Designing a minibinder against a BTB domain-containing protein

A methionine sits between an aspartate and a tyrosine on a helix of our target, a BTB domain-containing protein from Triticinae. What should a binder place against this flexible, oily side chain and the surface around it?

The target sequence, possibly one domain of the protein, is: AYGTDVSFTVHGETFPVNRAILAARSPVFKAELFGSMAEATMASITLHDITPSIFKRMLRFIYTDEFPTTEDNPSNEVLFDLLAAADRYALDRLKLMCAKKLWDNVSMDTVTDIQACADMYNCLELKDKCIDFIAKEKKNKEVSFFKNDSKKPTTSSG

The starting minibinder, 63 residues long, is: VEELRRELEEVERAAAALKSQLENGPGDEEAQELGRKVLMKMYKEMVKLQMQIADKEEEEENQ

Backbone model:
């Protein structure tokens, strides 16, 4: 038969999908849907640790290979959640796309949250960029103090 | 600064323990998601503490 062959239930919302498509894109779904686990024979699978909104976005990426929110400027919270889902299901390219979008939004107001996310999910390049950003901003503060003569450097004040 | 460094070490130990617990099994999916949210808060606290320590050490250098 053609069409969908399994349904995911996420917080009461149902998503009929194709096992083969999910397995082709995600090693995690491949193991669950085609391995020796009970899920390989189930017509319905319930997920508890993802919102319907994020699951729908993840499915859109799986089916289209495009970033799932091109017209909406996603909040960092959406990006954090989508990055977490991408990591969980081994969608490496989606994970990198999320990391890039988080970096595009970096500021002193956001850098600590972004670094924490990068650290937690092992986004090494993003983590290094955040560390360098913080260090650069610290040096800029020190130079500003010199110019304003408001606080001493590591030596005696002038 | 010593108090802040002690707090950082405590959060680091707690985060490492939770991370190991999450990695050792997929247990209840709801518990896993809650655990990941808690772990994210711990990483945010660690970064915050590291920045506070750096700022405090700079201030105390020429007091």
């Amino acid at each position: 038969a053609y069409g969908t062959d399994v349904s995911f239930t996420v917080h009461g919302e149902t998503f009929p999908v194709n096992r083969a498509i999910l397995a082709a894109r995600s090693p995690v779904f491949k193991a669950e849907l085609f391995g020796s686990m009970a899920e390989a024979t189930m017509a319905s699978i319930t997920l508890h640790d993802i919102t319907p909104s994020i699951f729908k976005r993840m499915l859109r990426f799986i089916y289209t290979d495009e970033f799932p929110t091109t017209e909406d400027n996603p909040s960092n919270e959406v990006l954090f959640d989508l990055l977490a889902a991408a990591d969980r299901y081994a969608l490496d390219r989606l994970k990198l796309m999320c990391a890039k979008k988080l970096w595009d939004n970096v500021s002193m107001d956001t850098v600590t949250d972004i670094q924490a996310c990068a650290d937690m999910y092992n986004c090494l390049e993003l983590k290094d960029k955040c560390i360098d950003f913080i260090a650069k901003e610290k040096k800029n503060k020190e130079v500003s103090f010199f110019k304003n003569d408001s606080k001493k450097p590591t030596t005696s004040s002038g | 600064v010593e108090e802040l460094r002690r707090e950082l070490e405590e959060v680091e130990r707690a985060a490492a323990a939770l991370k190991s617990q999450l990695e050792n099994g997929p247990g209840d999916e709801e518990a896993q998601e809650l655990g990941r949210k808690v772990l994210m808060k711990m990483y945010k606290e660690m970064v915050k503490l590291q920045m506070q320590i750096a700022d405090k050490e700079e201030e105390e250098e020429n007091q």

All structures and outcomes here are predictions, and experiments might show something different. Each candidate changes the parent, meaning the best binder so far, and its changes carry forward only if it improves on that parent.

Does K44R with N62K give the target a stronger partner than the starting design?

Result: No, an equivalent one is predicted. On the binder's second helix, K44 rests against target D113 and A116, and arginine keeps both contacts while forming a salt bridge with D113. Position 62 loses its faint touch on target K152, and the binder shifts. A new salt bridge, then, need not mean a better design.

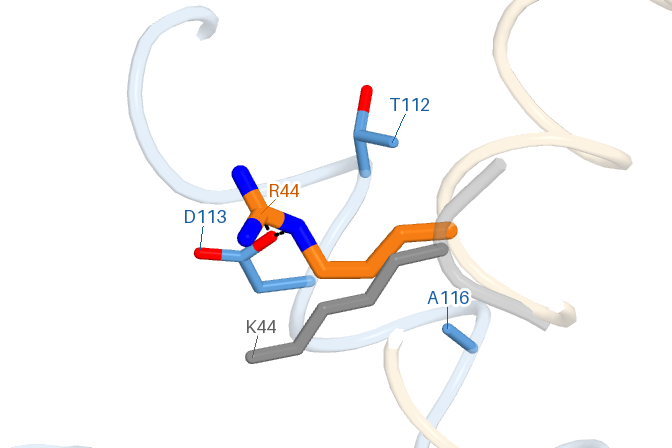
K44R near target T112, D113 and A116, with the old side chain gray, the new one orange and target residues blue. The close-ups each come from a single predicted structure, whose polar contacts are dashed; the text counts only contacts that most of the models share.

Following E30A and L39F, how does the binder compare with the parent?

Result: It is predicted to bind worse. In the parent, E30 has no stable contact with the target, whereas L39 lies against the methionine, target M120. The candidate cannot be placed reliably, so we have no new contacts to read, and this pair alone cannot tell us which change is responsible.

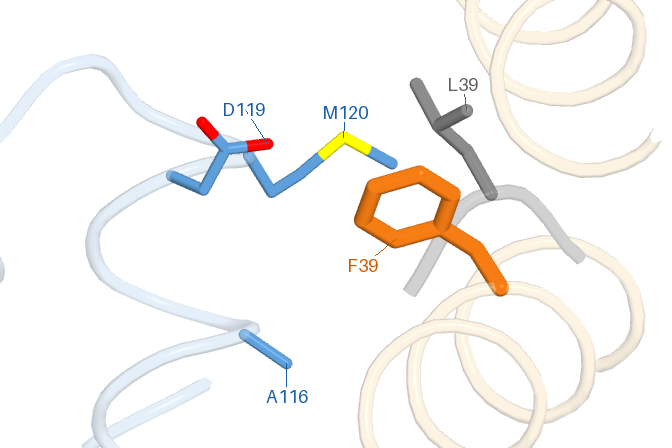
L39F with target A116, D119 and M120.

Is L39F by itself deleterious to binding?

Result: Yes, it is predicted to be deleterious. Again the binder's placement is uncertain. Leucine and phenylalanine are both hydrophobic, so shape is a plausible cause: the space beside target M120 may not accept a broad, rigid ring.

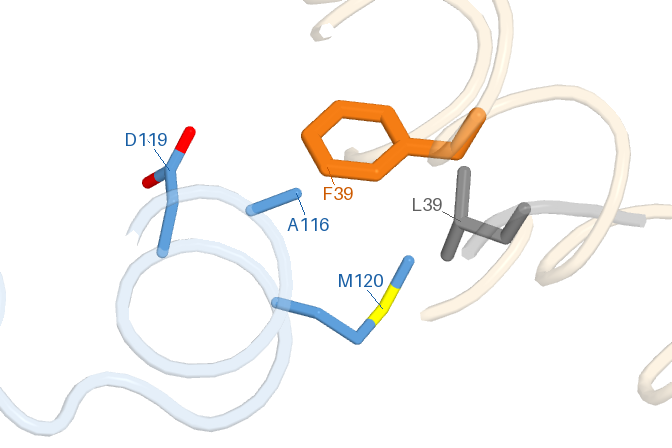
L39F alone, near target A116, D119 and M120.

Should we consider R36I a downgrade from the parent?

Result: Yes, a predicted downgrade. Binder R36, about a turn from L39, also leans on target M120, and with isoleucine no dependable arrangement emerges. Arginine has a long hydrocarbon stem beneath its charge, and a short, branched side chain may lack that reach.

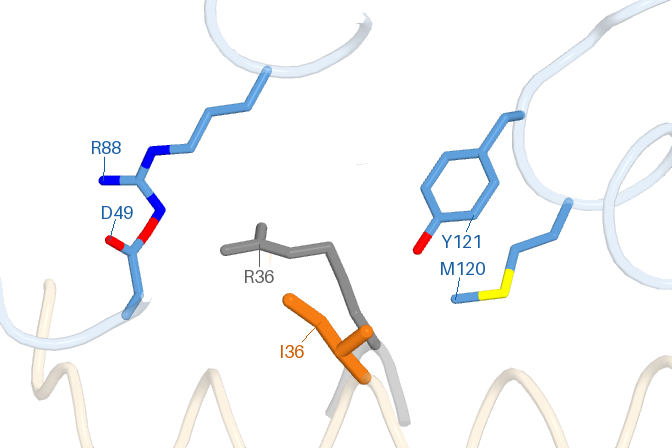
R36I with target D49, R88, M120 and Y121.

Rank E58I against the parent: which binds the target more strongly?

Result: The candidate is predicted to be stronger, and it becomes the parent. Near the end of the second helix, E58 presses a negative charge close to target E142. Isoleucine lies against target K138 instead. The gain probably comes from removing repulsion and giving the lysine's carbon chain a nonpolar neighbour.

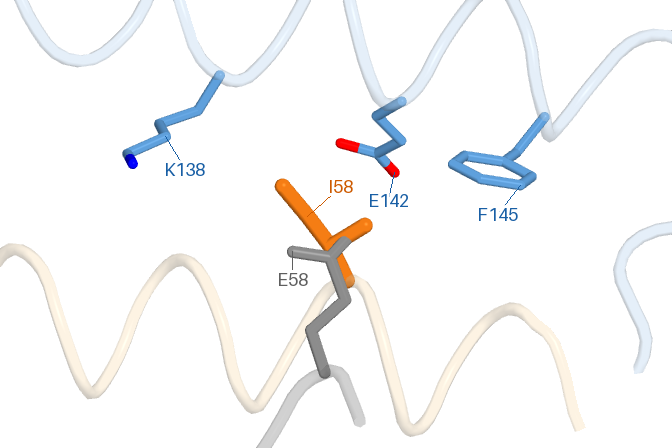
E58I with target K138, E142 and F145.

Can you tell whether E29R gives the target a stronger partner than this parent?

Result: Yes, a stronger partner is predicted, and E29R is kept. Both side chains rest on target H48, so that contact does not explain the gain. Charge may, since in the starting design E29 is near the negative target D49. Elsewhere, binder M51 gains contact with target K138, while binder E33 comes near the like charge of D49.

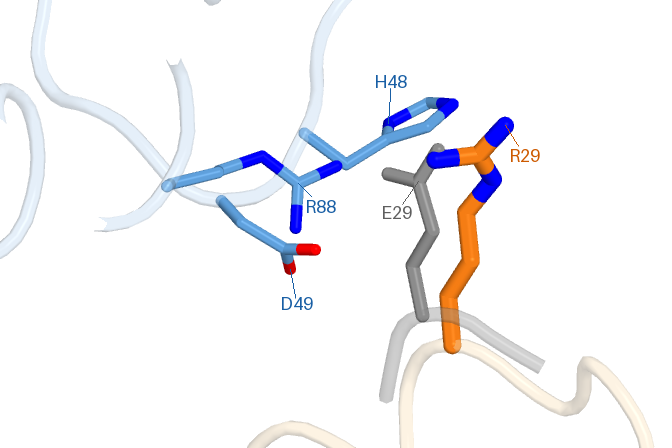
E29R with target H48, D49 and R88.

With L39M in place, how does binding compare with the parent's?

Result: It is computed to be far worse. Methionine touches target M120 just as leucine does, and binder V47 even gains contact with target A116, so the contacts leave this large loss unexplained. Perhaps leucine's compact fork fits here in a way that neither a flexible chain nor a ring can copy.

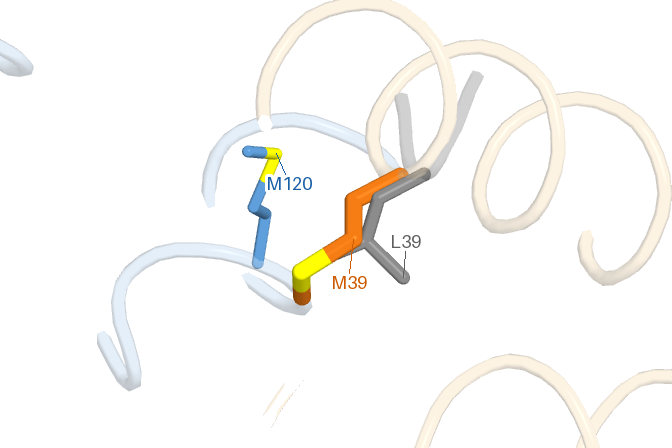
L39M beside target M120.

Does Y43M harm binding to the target?

Result: Yes, and the predicted harm is large. The binder's tyrosine spans target A116, D119 and M120. Methionine retains A116 and D119 but misses M120, and farther along, binder I58 parts from target K138. These losses may matter because no new interaction makes up for them.

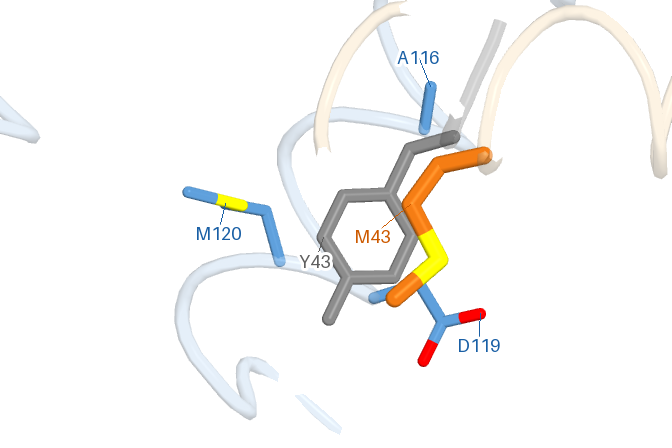
Y43M with target A116, D119 and M120.

Would you call K48V with A54I a downgrade?

Result: No, it is a predicted upgrade, and both changes enter the parent. Binder K48 touches target T112, whereas valine there has no lasting contact. At position 54, isoleucine keeps alanine's contact with target K138 and also reaches A135. On the first helix, binder K19 gains a hydrogen bond to target N122. Fuller packing at 54 is an attractive explanation, but neither change is tested alone.

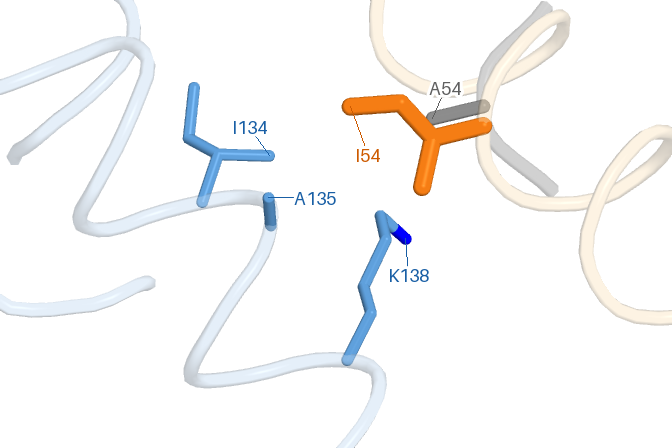
A54I with target I134, A135 and K138.

Which binds more strongly, E33G or the parent?

Result: Neither; they are predicted to be equivalent, so E33 stays. Glycine removes a negative charge near target D49 and makes no stable contact, while binder I58 picks up target K139. Why does easing repulsion not help? One possibility is that glycine, a poor helix former, costs as much as it saves.

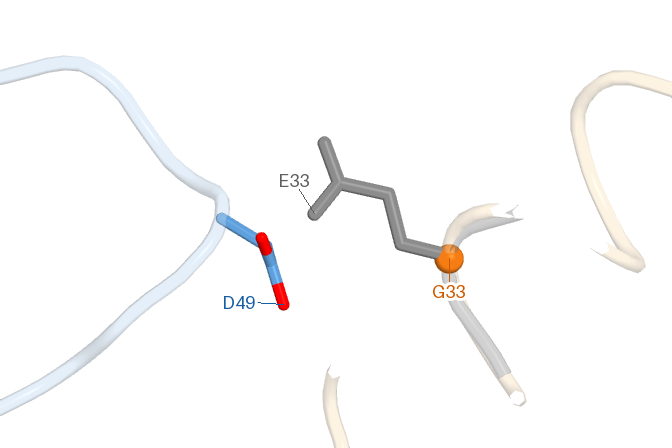
E33G beside target D49.

Do R29E and Q50R together offer the target a stronger partner?

Result: No, a weaker one is expected. The restored glutamate still lies against target H48 and hydrogen bonds to it. Position 50 trades a hydrogen bond with target Q115 for a salt bridge with D119, and binder K19 loses its bond to target N122. Reversing a helpful change probably contributes, though this pair cannot apportion the loss.

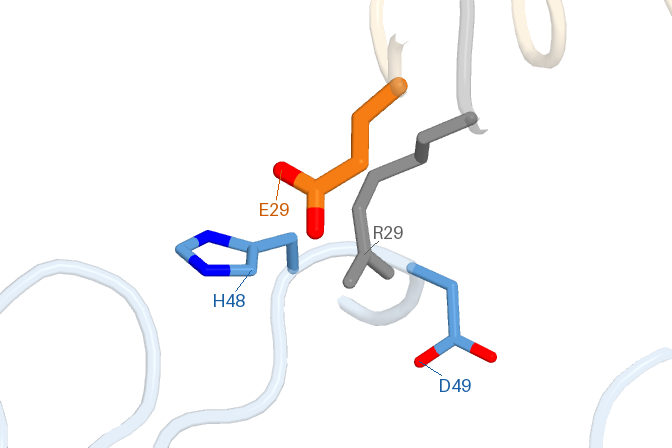
R29E with target H48 and D49.

After L39E, how does the binder measure up to the parent?

Result: Its predicted binding is worse. Glutamate still touches target M120, and binder K19 moves its hydrogen bond from target N122 to the M120 backbone. A charge is probably a poor neighbour for methionine, but since two hydrophobic replacements also lose, the common thread seems to be leucine's particular fit.

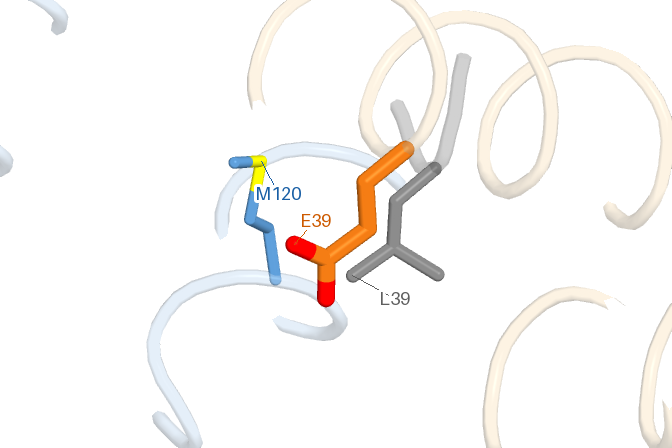
L39E beside target M120.

Is E12K deleterious to binding?

Result: No, it is predicted to be neutral, and the parent stands. Neither side chain at this first-helix position holds a contact with the target, which may be why reversing the charge matters so little. Elsewhere, binder I58 gains target K139 and binder K19 releases target N122.

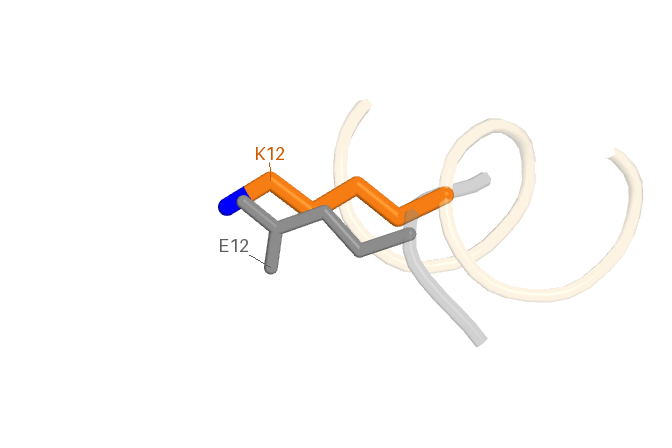
E12K, with no target residue close enough to be drawn.

Should Y43N count as a step down from the parent?

Result: No, it is modelled as essentially a lateral move, and tyrosine stays. Like methionine at this position, asparagine keeps target A116 and D119 and loses M120, so losing M120 cannot by itself explain the earlier drop. Asparagine, however, adds a hydrogen bond to the A116 backbone, which may compensate for the missing ring.

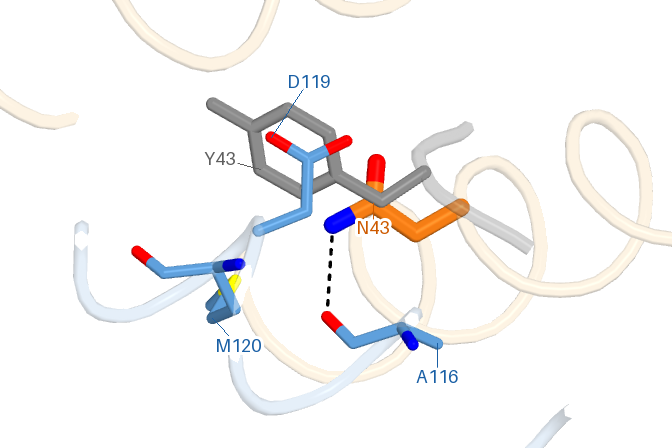
Y43N with target A116, D119 and M120.

Set M46Q against the parent: which holds the target more strongly?

Result: Neither; they look equivalent in the prediction, and M46 remains. Both side chains only graze target D119, while binder I58 adds a contact with target K139. Position 46 seems to lie at the rim, where either an oily or a polar group can serve.

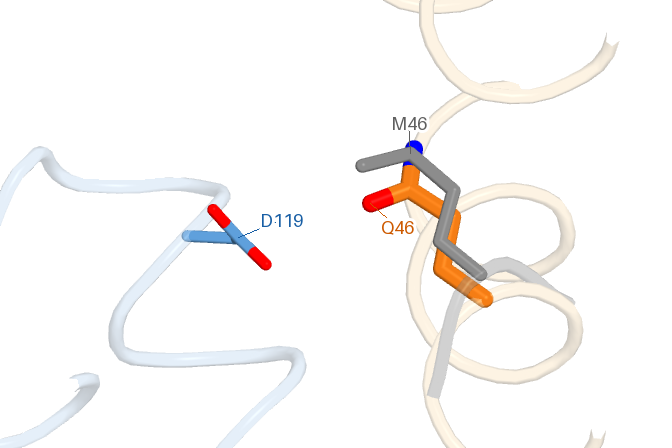
M46Q beside target D119.

Does K19R make the binder a stronger partner?

Result: No, it is computed to be an equivalent one and is not kept. Lysine hydrogen bonds to target N122, and arginine bonds to the backbone of target M120 instead. One polar contact apparently stands in for the other.

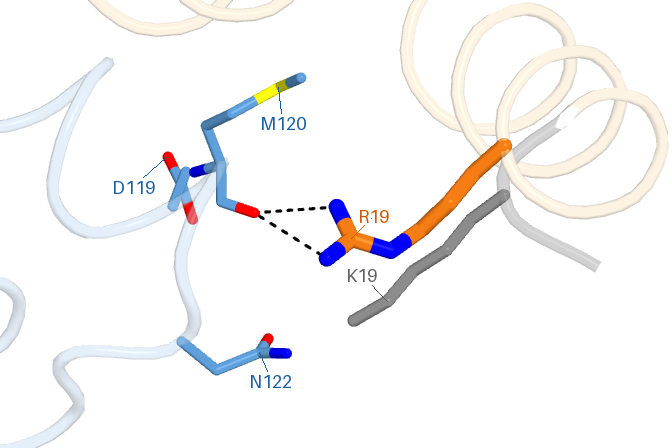
K19R with target D119, M120 and N122.

Following Q50F and I54Y, how does the binder compare with the parent?

Result: It is predicted to bind far worse. Phenylalanine gives up the hydrogen bond to target Q115 and settles against I134. Tyrosine meets target A135 and K138, as isoleucine does. Binder M51 gains target M108, but binder I58 loses K138. Two rings a turn apart may crowd this face, or the lost bond may matter; we cannot separate their effects.

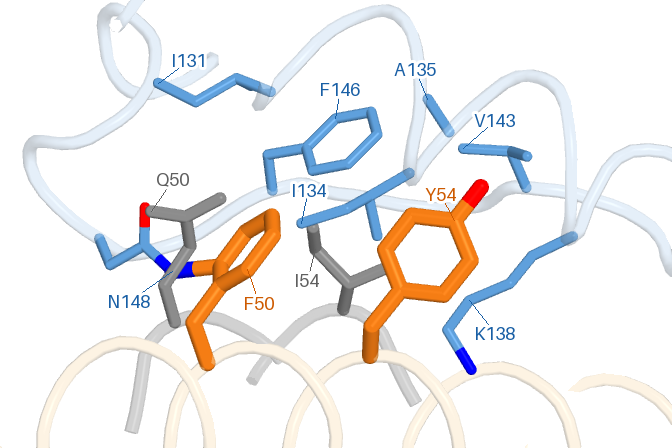
Q50F and I54Y with target residues including I131, I134, A135 and K138.

Is Q50R on its own harmful to binding?

Result: Yes, it is predicted to be harmful. Arginine again exchanges the hydrogen bond to target Q115 for a salt bridge with D119, and here it also approaches the positive target K127. Every candidate that replaces Q50 loses the Q115 bond and fares worse, which suggests that this neutral pairing is worth keeping.

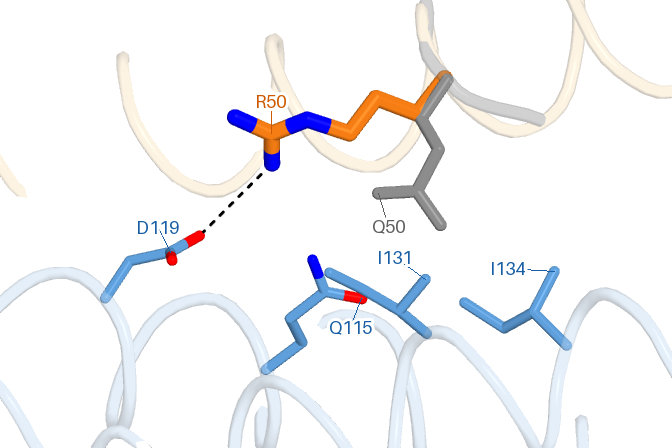
Q50R with target Q115, D119, I131 and I134.

The best design overall carries E29R, K48V, A54I and E58I. It is predicted to bind far better than the start, with a confidently modelled interface.

Its sequence is: VEELRRELEEVERAAAALKSQLENGPGDREAQELGRKVLMKMYKEMVVLQMQIIDKEIEEENQ

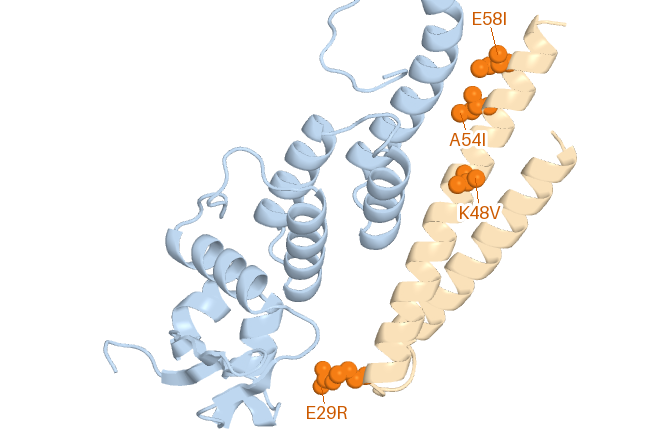
The final complex, with the target pale blue, the binder pale orange and side chains that differ from the start as orange spheres.

So what does this target want? The predictions favor one long binder helix carrying most of the interface. Its R36, L39, M40 and Y43 gather around target M120, with a long arginine preferred to isoleucine at 36 and leucine preferred to every alternative tried at 39. Position 43 accepts a broad tyrosine or a hydrogen-bonding asparagine. Next come a positive side chain at 44 beside target D113, valine at 47 against target T112 and Q115, and glutamine at 50 bonded to Q115.

At one end of this helix, the predictions favor arginine over glutamate at 29, by target H48 and D49. At the other, they favor nonpolar side chains at 51, 54 and 58 along target I134, A135 and K138, with binder D55 pairing with that lysine's charge. They weigh against an acid at 58 near target E142, methionine at 39 or 43, arginine at 50, and aromatic rings at 50 and 54 together. Positions 12, 19, 33 and 46 tolerate the changes tried, with no predicted gain.